The target was a bacterial TetR-like C-terminal domain-containing protein. Its site ran from a basic stretch near the N terminus, across a hydrophobic helical surface, to a patch flanked by arginines.

Target sequence: MAKTTIYRRYRSRTDLALAVLIEGVSDVNSQPYVQDTTTELVLLVNRTIHLMSTTLWGRVMKGLVSEVAADPELAQVYREQVVSKRVADIRLLVERGIARGELRPGLDPEMVTDLLLGPIYYRLFLSGSPLDEDFGKRLVATLLPAFAT

The starting binder was a 94-residue minibinder with two helices: HHEEKEEEIAKLRFRIEMAEEGLEQARRAIKIIEEVMEEVKDDLEDNDDDDDDEKEEKEEFIKELKEFIELVEKNLRELEERIEELEEEIEELQ

Folding the sequences together gives this model.
């Protein structure tokens, strides 16, 4: 019974690709705790840039993007399983930064997530501009005044 | 000079850490795909009553799973090569 459940759940390449992506989100969001919000944000952004540019996670996402855009049920699973995890990780970093007096209270974690990750996706899918650690540092430096106390 | 070398080595070690996380992701992906493929193969062997269309669908899915494994294995090899390159760069700086 349990063995056939796996086969019935994964009935297409698209289902398996999404499952691989969901597993990768757990690993992408692990990073060392540091006592400095700027450093935490640069680490998060640069880990994301690396994983999107060089690993299976980015390659799978590139193959899925059109299917996610066209299928509301697939988009909902992606939002619930991938996006929500990224927002939760950002919320944790924001809460730490507020507690340390570095970030202003009342920041919206979804907006912070959009601002930190949106430019990465823009470069990856649209502009083709370099995605490197220098860009990650410049992005955080540009955004930090909007988040800081 | 000494401070600049330490910063460069730290950047290279970060990239190695990221590549190692990608290797773990690739290994987990292969495990998931192989488990599904084994179930489909077992189902083919256990269901002699499948008609020709049902057998063809399962065989096609196995083919798709093999293609997906090849993609993941290519990424795994690329990451292994990158780690070796990064380790050599660190040795040259030390």
């Amino acid at each position: 019974m349990a063995k056939t459940t796996i086969y019935r759940r994964y009935r297409s390449r698209t289902d398996l690709a999404l499952a691989v992506l969901i597993e990768g989100v757990s690993d992408v969001n692990s990073q060392p705790y540091v006592q400095d919000t700027t450093t935490e944000l640069v680490l998060l952004v640069n880990r994301t840039i690396h994983l999107m540019s060089t690993t299976l996670w980015g390659r799978v996402m590139k193959g899925l993007v059109s299917e996610v855009a066209a299928d509301p049920e697939l988009a909902q699973v992606y939002r619930e399983q991938v996006v929500s995890k990224r927002v939760a990780d950002i919320r944790l970093l924001v809460e730490r930064g507020i507690a340390r007096g570095e970030l202003r209270p009342g920041l919206d974690p979804e907006m912070v997530t959009d601002l930190l990750l949106g430019p990465i996706y823009y470069r990856l899918f649209l502009s083709g501009s370099p995605l490197d650690e220098d860009f990650g540092k410049r992005l955080v430096a540009t955004l930090l005044p909007a988040f800081a106390t | 000079h000494h401070e600049e070398k330490e910063e460069e080595i730290a950047k290279l070690r970060f990239r190695i850490e990221m590549a190692e996380e990608g290797l773990e992701q690739a290994r987990r992906a292969i495990k998931i795909i192989e488990e599904v493929m084994e179930e489909v193969k077992d189902d083919l062997e256990d269901n002699d009553d499948d008609d020709d269309d049902e057998k063809e669908e399962k065989e096609e899915f196995i083919k798709e799973l093999k293609e997906f494994i090849e993609l993941v294995e290519k990424n795994l090899r690329e990451l292994e090569e990158r780690i070796e390159e990064l380790e050599e760069e660190i040795e040259e700086l030390q």

All structures and effects described here came from computational prediction, and none was measured. Every change was made to the binder.

The first variant combined Met18→Asn and Glu39→Asp in helix 1. Met18 had rested against the target's Arg47 and His50, while Glu39 touched Ile6 and hydrogen-bonded to the Tyr7 backbone. Predicted affinity fell sharply, and no reliable binding mode emerged. Both replacements were shorter, so lost reach at either position could have been responsible.

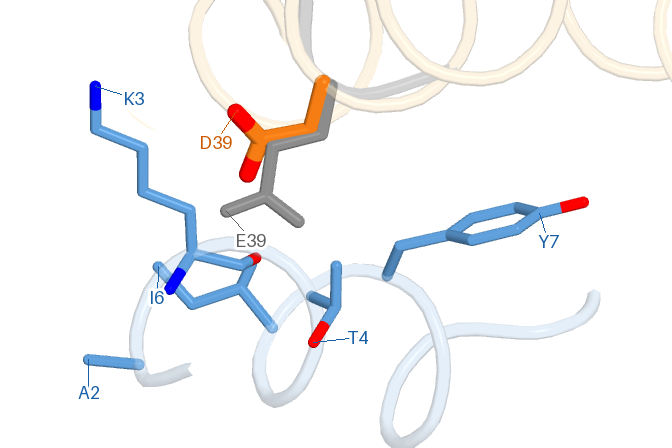
Glu39→Asp laid onto the earlier pose near target Ile6 and Tyr7, with the old side chain gray, the new one orange and target residues blue. Here and below, any dashes link polar atoms that lie close in one sampled model; the description keeps to bonds found in a majority of the models.

Next came Glu39→Arg, Phe68→Tyr and Glu78→Leu. Glu39 lay by the target's Ile6 and Tyr7, Phe68 covered Leu16, Ala17 and Val20, and Glu78 formed a salt bridge with Arg59. The result was a large fall in predicted affinity, with the binder's placement uncertain. A positive charge near the basic stretch, a hydroxyl on a hydrophobic surface and a lost salt bridge were all plausible causes.

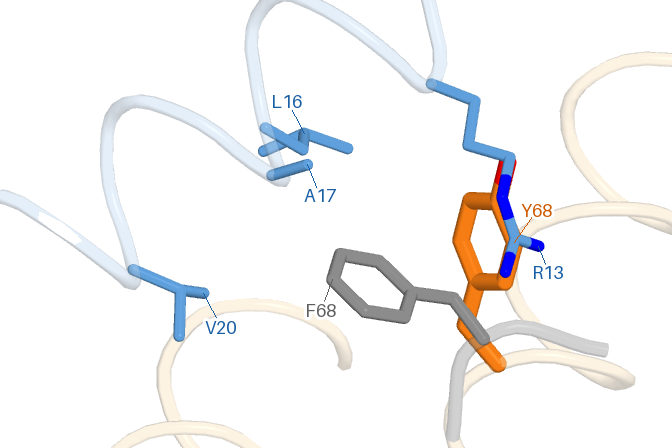
Phe68→Tyr laid onto the earlier pose beside target Leu16, Ala17 and Val20.

Leu65→Ile altered a helix 2 residue that touched the target's Leu16. Predicted affinity rose, making this the best design so far. Ile65 kept that contact, and binder Val36 gained one with Tyr7, while binder Lys74 no longer sat close to the like-charged Arg59. The β-branched side chain may have subtly adjusted how the helices lay.

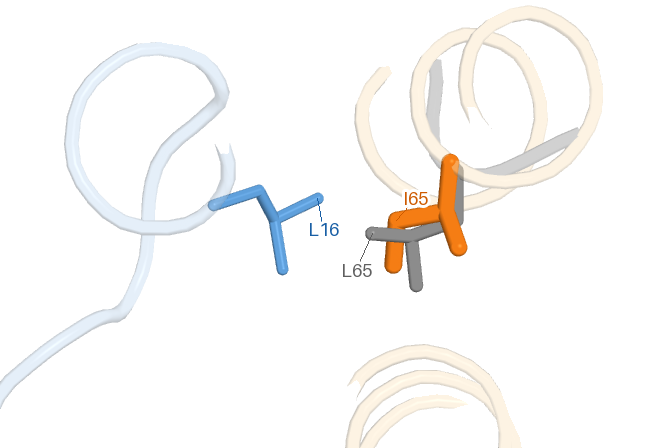
Leu65→Ile beside target Leu16.

Gln25→Phe was then paired with Phe68→Met. Gln25 had touched the target's Gly24, and Phe68 spanned Leu16, Ala17, Val20 and Val60. Predicted affinity held about level, and neither change was kept. Phe25 reached Val20, Glu23, Gly24, Leu56 and Trp57, whereas Met68 touched only Arg13 and Leu16, so a gain and a loss may have cancelled.

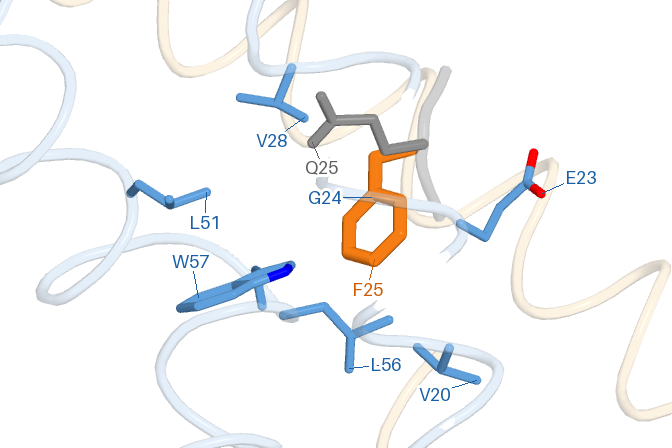
Gln25→Phe among target Val20, Glu23, Gly24, Leu56 and Trp57.

Another variant carried Phe68→Met alone, replacing the ring over that same hydrophobic patch. Predicted affinity fell. Methionine again reached Arg13 and Leu16 but gave up Ala17, Val20 and Val60, probably because a thin, flexible chain covered less than a flat ring. The comparison implied that Phe25 had compensated in the previous variant.

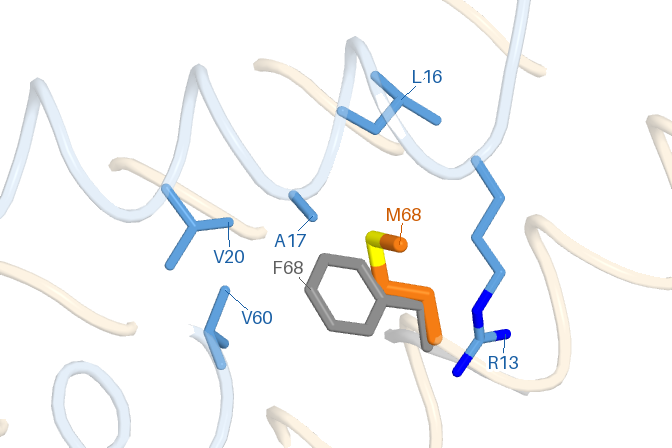
Phe68→Met with target Arg13, Leu16, Ala17, Val20 and Val60.

Phe14→Tyr, Ile33→Met and Arg82→Gln followed together. Phe14 had contacted the target's Asn46 and Glu133, Ile33 touched Leu16, and Arg82 had no consistent partner. Predicted affinity dropped steeply, leaving no dependable model of the complex. The two interface changes were the likelier causes, though neither was isolated.

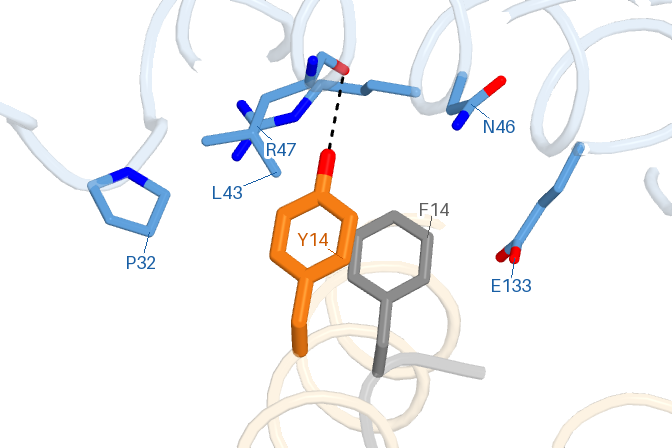
Phe14→Tyr near target Leu43, Asn46, Arg47 and Glu133.

Met18→Asn was tried by itself, at the position lying against the target's Arg47 and His50. A large fall in predicted affinity followed, and the binder could not be placed reliably. Short, polar asparagine presumably could not replace methionine's nonpolar contact with the arginine stalk and histidine ring. This change could have sufficed to explain the first variant.

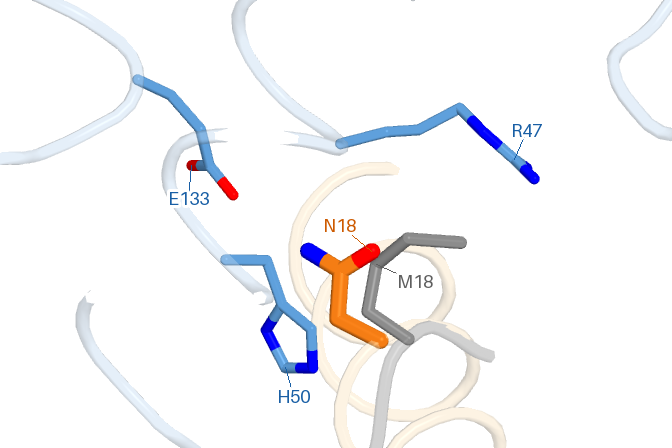
Met18→Asn laid onto the earlier pose by target Arg47 and His50.

The next set was Ala26→Ser, Glu35→Ile and Val72→Glu. Of the old residues, only Val72 had a steady partner, the target's Leu56. Predicted affinity declined. Ser26 hydrogen-bonded to the Leu56 backbone, Glu72 kept Leu56 and added a salt bridge to Arg59, and Ile35 stayed free, while binder Phe68 lost Leu16. The new polar bonds may not have repaid the cost of shedding water beside a hydrophobic residue.

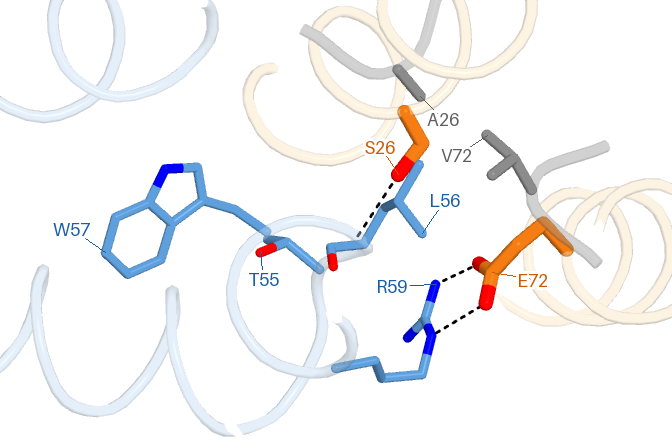
Val72→Glu and Ala26→Ser near target Leu56 and Arg59.

Val36→Glu was combined with Leu79→Tyr and Arg82→Glu. Val36 had sat against the target's Tyr7 and Leu16, Leu79 grazed Thr54, and Arg82 made no lasting contact. Predicted affinity fell a long way, with no trustworthy pose. Placing a carboxylate against Leu16 was one likely cost, but the other changes could have contributed.

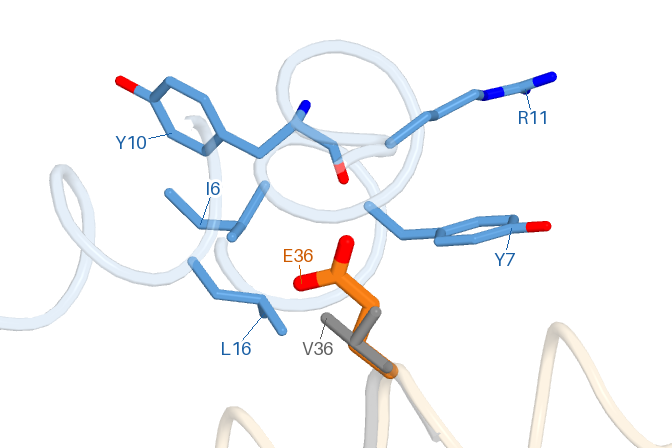
Val36→Glu laid onto the earlier pose near target Tyr7, Tyr10 and Leu16.

Arg15→Lys, Ala19→Ser and Val72→Ala came next. Arg15 had paired with the target's Glu133, the Ala19 backbone hydrogen-bonded to His50, and Val72 touched Leu56. Predicted affinity rose, and all three entered the best design so far. Lys15 and Ser19 made only glancing contacts, and Ala72 retained Leu56. Binder Phe14 gained Leu43, and binder Asn75 engaged Thr54 and Thr55. The smaller alanine perhaps let helix 2 settle closer, though credit could not be divided.

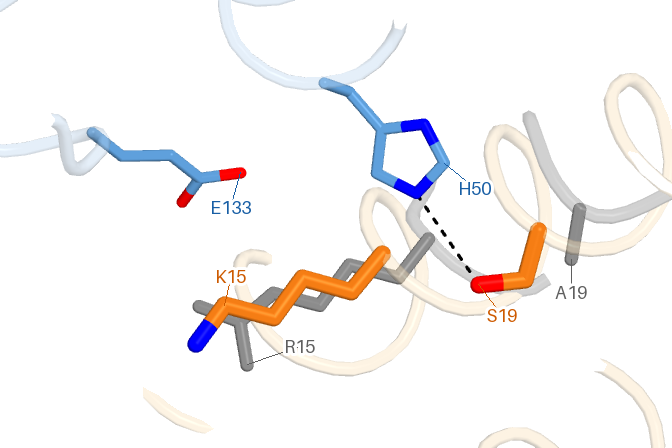
Arg15→Lys and Ala19→Ser beside target His50 and Glu133.

Phe14→Tyr was then joined with Val36→Leu. Phe14 lay against the target's Leu43, Asn46 and Arg47, and Val36 against Tyr10 and Leu16. Predicted affinity fell heavily, and the binding mode was unresolved. Both changes added bulk, suggesting crowding. Tyr14 had now appeared in two steep falls, but never alone.

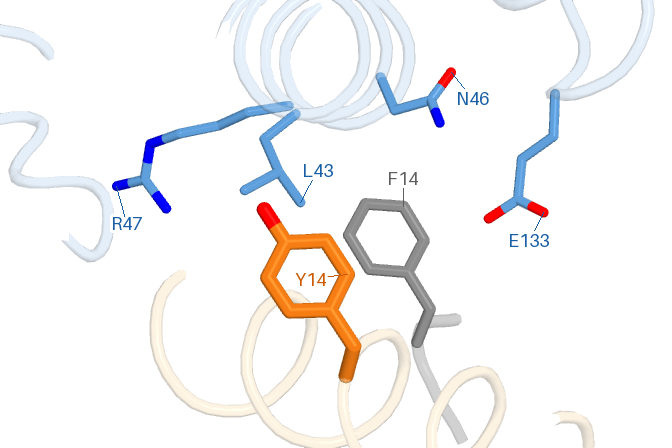
Phe14→Tyr with target Leu43, Asn46 and Arg47.

Phe68→Leu and Asn75→Gln both altered helix 2. Phe68 covered the patch around the target's Val20, while Asn75 hydrogen-bonded to the backbone of Thr54 and Leu56. The pair brought a severe fall in predicted affinity and no credible pose. Leucine probably covered less surface, and glutamine's extra carbon may have misplaced the amide.

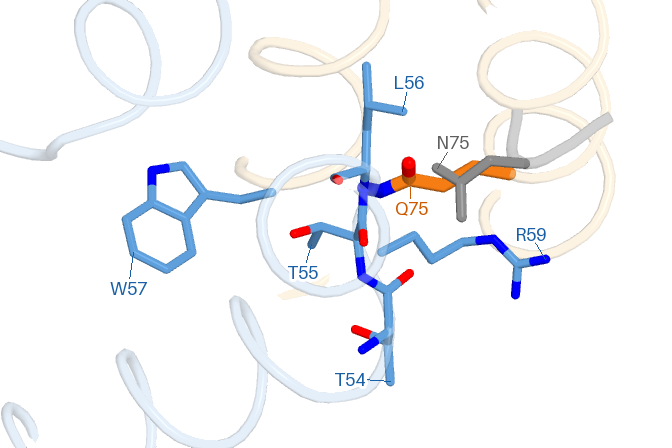
Asn75→Gln near target Thr54, Thr55 and Leu56.

Gln25→Leu was tested with Leu79→Gln. Gln25 had touched the target's Trp57 and hydrogen-bonded to its backbone, and Leu79 rested on Thr54. With this pair predicted affinity rose, and both were carried forward. Leu25 contacted Glu23, Gly24 and Trp57, while Gln79 hydrogen-bonded to the Thr54 backbone. Either could have helped, and the hydrophobic residue at 25 echoed the apparent benefit of phenylalanine there.

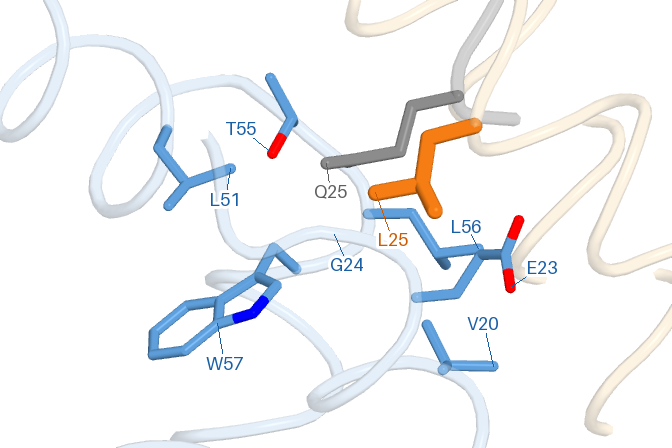
Gln25→Leu among target Glu23, Gly24 and Trp57.

Val36→Ala and Lys74→Glu followed. Val36 had touched the target's Ile6, Tyr10 and Leu16, whereas Lys74 had no steady partner. Predicted affinity rose, giving a new best design so far. Ala36 retained Tyr10 and Leu16, and Glu74 formed a salt bridge with Arg59. Helix 1 also traded contacts with Tyr7 for new ones with Arg8 and Tyr10. Better charge pairing, a closer fit or both could have explained the gain.

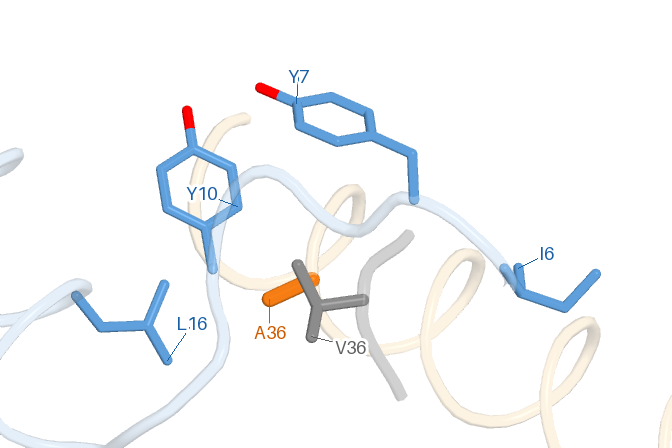
Val36→Ala beside target Ile6, Tyr10 and Leu16.

Glu54→Gln, Asn75→Asp and Glu78→Lys were made together. Glu54 and Glu78 had formed salt bridges with the target's Lys3 and Arg59, respectively, and Asn75 bonded to the Thr54 and Leu56 backbone. Predicted affinity was essentially unchanged, so none was kept. Both bridges disappeared, Lys78 sat near the like-charged Arg59, and Asp75 kept only the Leu56 hydrogen bond. The contacts did not explain why these losses cost so little.

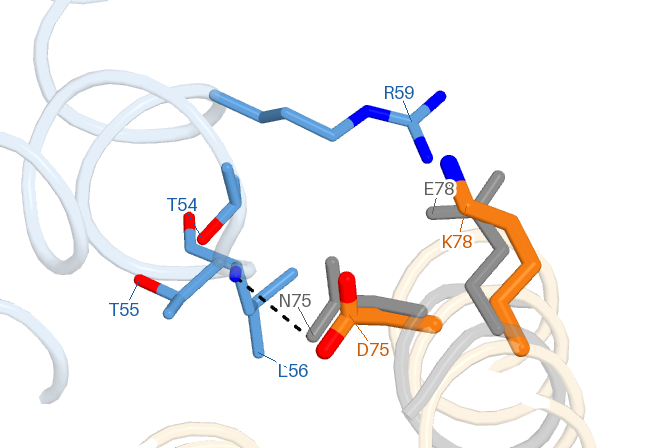
Asn75→Asp and Glu78→Lys near target Thr54, Thr55, Leu56 and Arg59.

The best design overall carried Arg15→Lys, Ala19→Ser, Gln25→Leu, Val36→Ala, Leu65→Ile, Val72→Ala, Lys74→Glu and Leu79→Gln. Its predicted affinity was far above that of the start, and its interface was modelled with confidence.

Final sequence: HHEEKEEEIAKLRFKIEMSEEGLELARRAIKIIEEAMEEVKDDLEDNDDDDDDEKEEKEEFIKEIKEFIELAEENLREQEERIEELEEEIEELQ

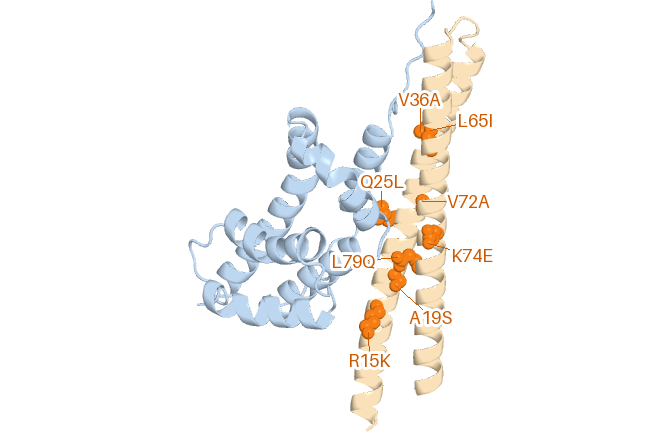
The final complex, with the target pale blue, the binder pale orange and the changed side chains as orange spheres.

Against this target, the predictions favored hydrophobic anchors on both binder helices. Single changes gave the firmest evidence, supporting Met18 against the target's Arg47 and His50, Phe68 over Leu16, Ala17, Val20 and Val60, and Ile65 near Leu16. Combined changes pointed to keeping Phe14 by the target's Leu43, a hydrophobic residue at 25 by Trp57, and small nonpolar residues at 36 and 72.

Around these anchors, the favored design placed the amides of Asn75 and Gln79 against the target's backbone at Thr54 to Leu56, and acidic residues opposite Arg8, Arg9, Arg47 and Arg59, although some salt bridges appeared dispensable. The predictions argued against a short polar residue at binder position 18 and against losing the ring at 68. Less certainly, they disfavored tyrosine at 14 or 68, extra bulk at 36, and charge at 36 or 72.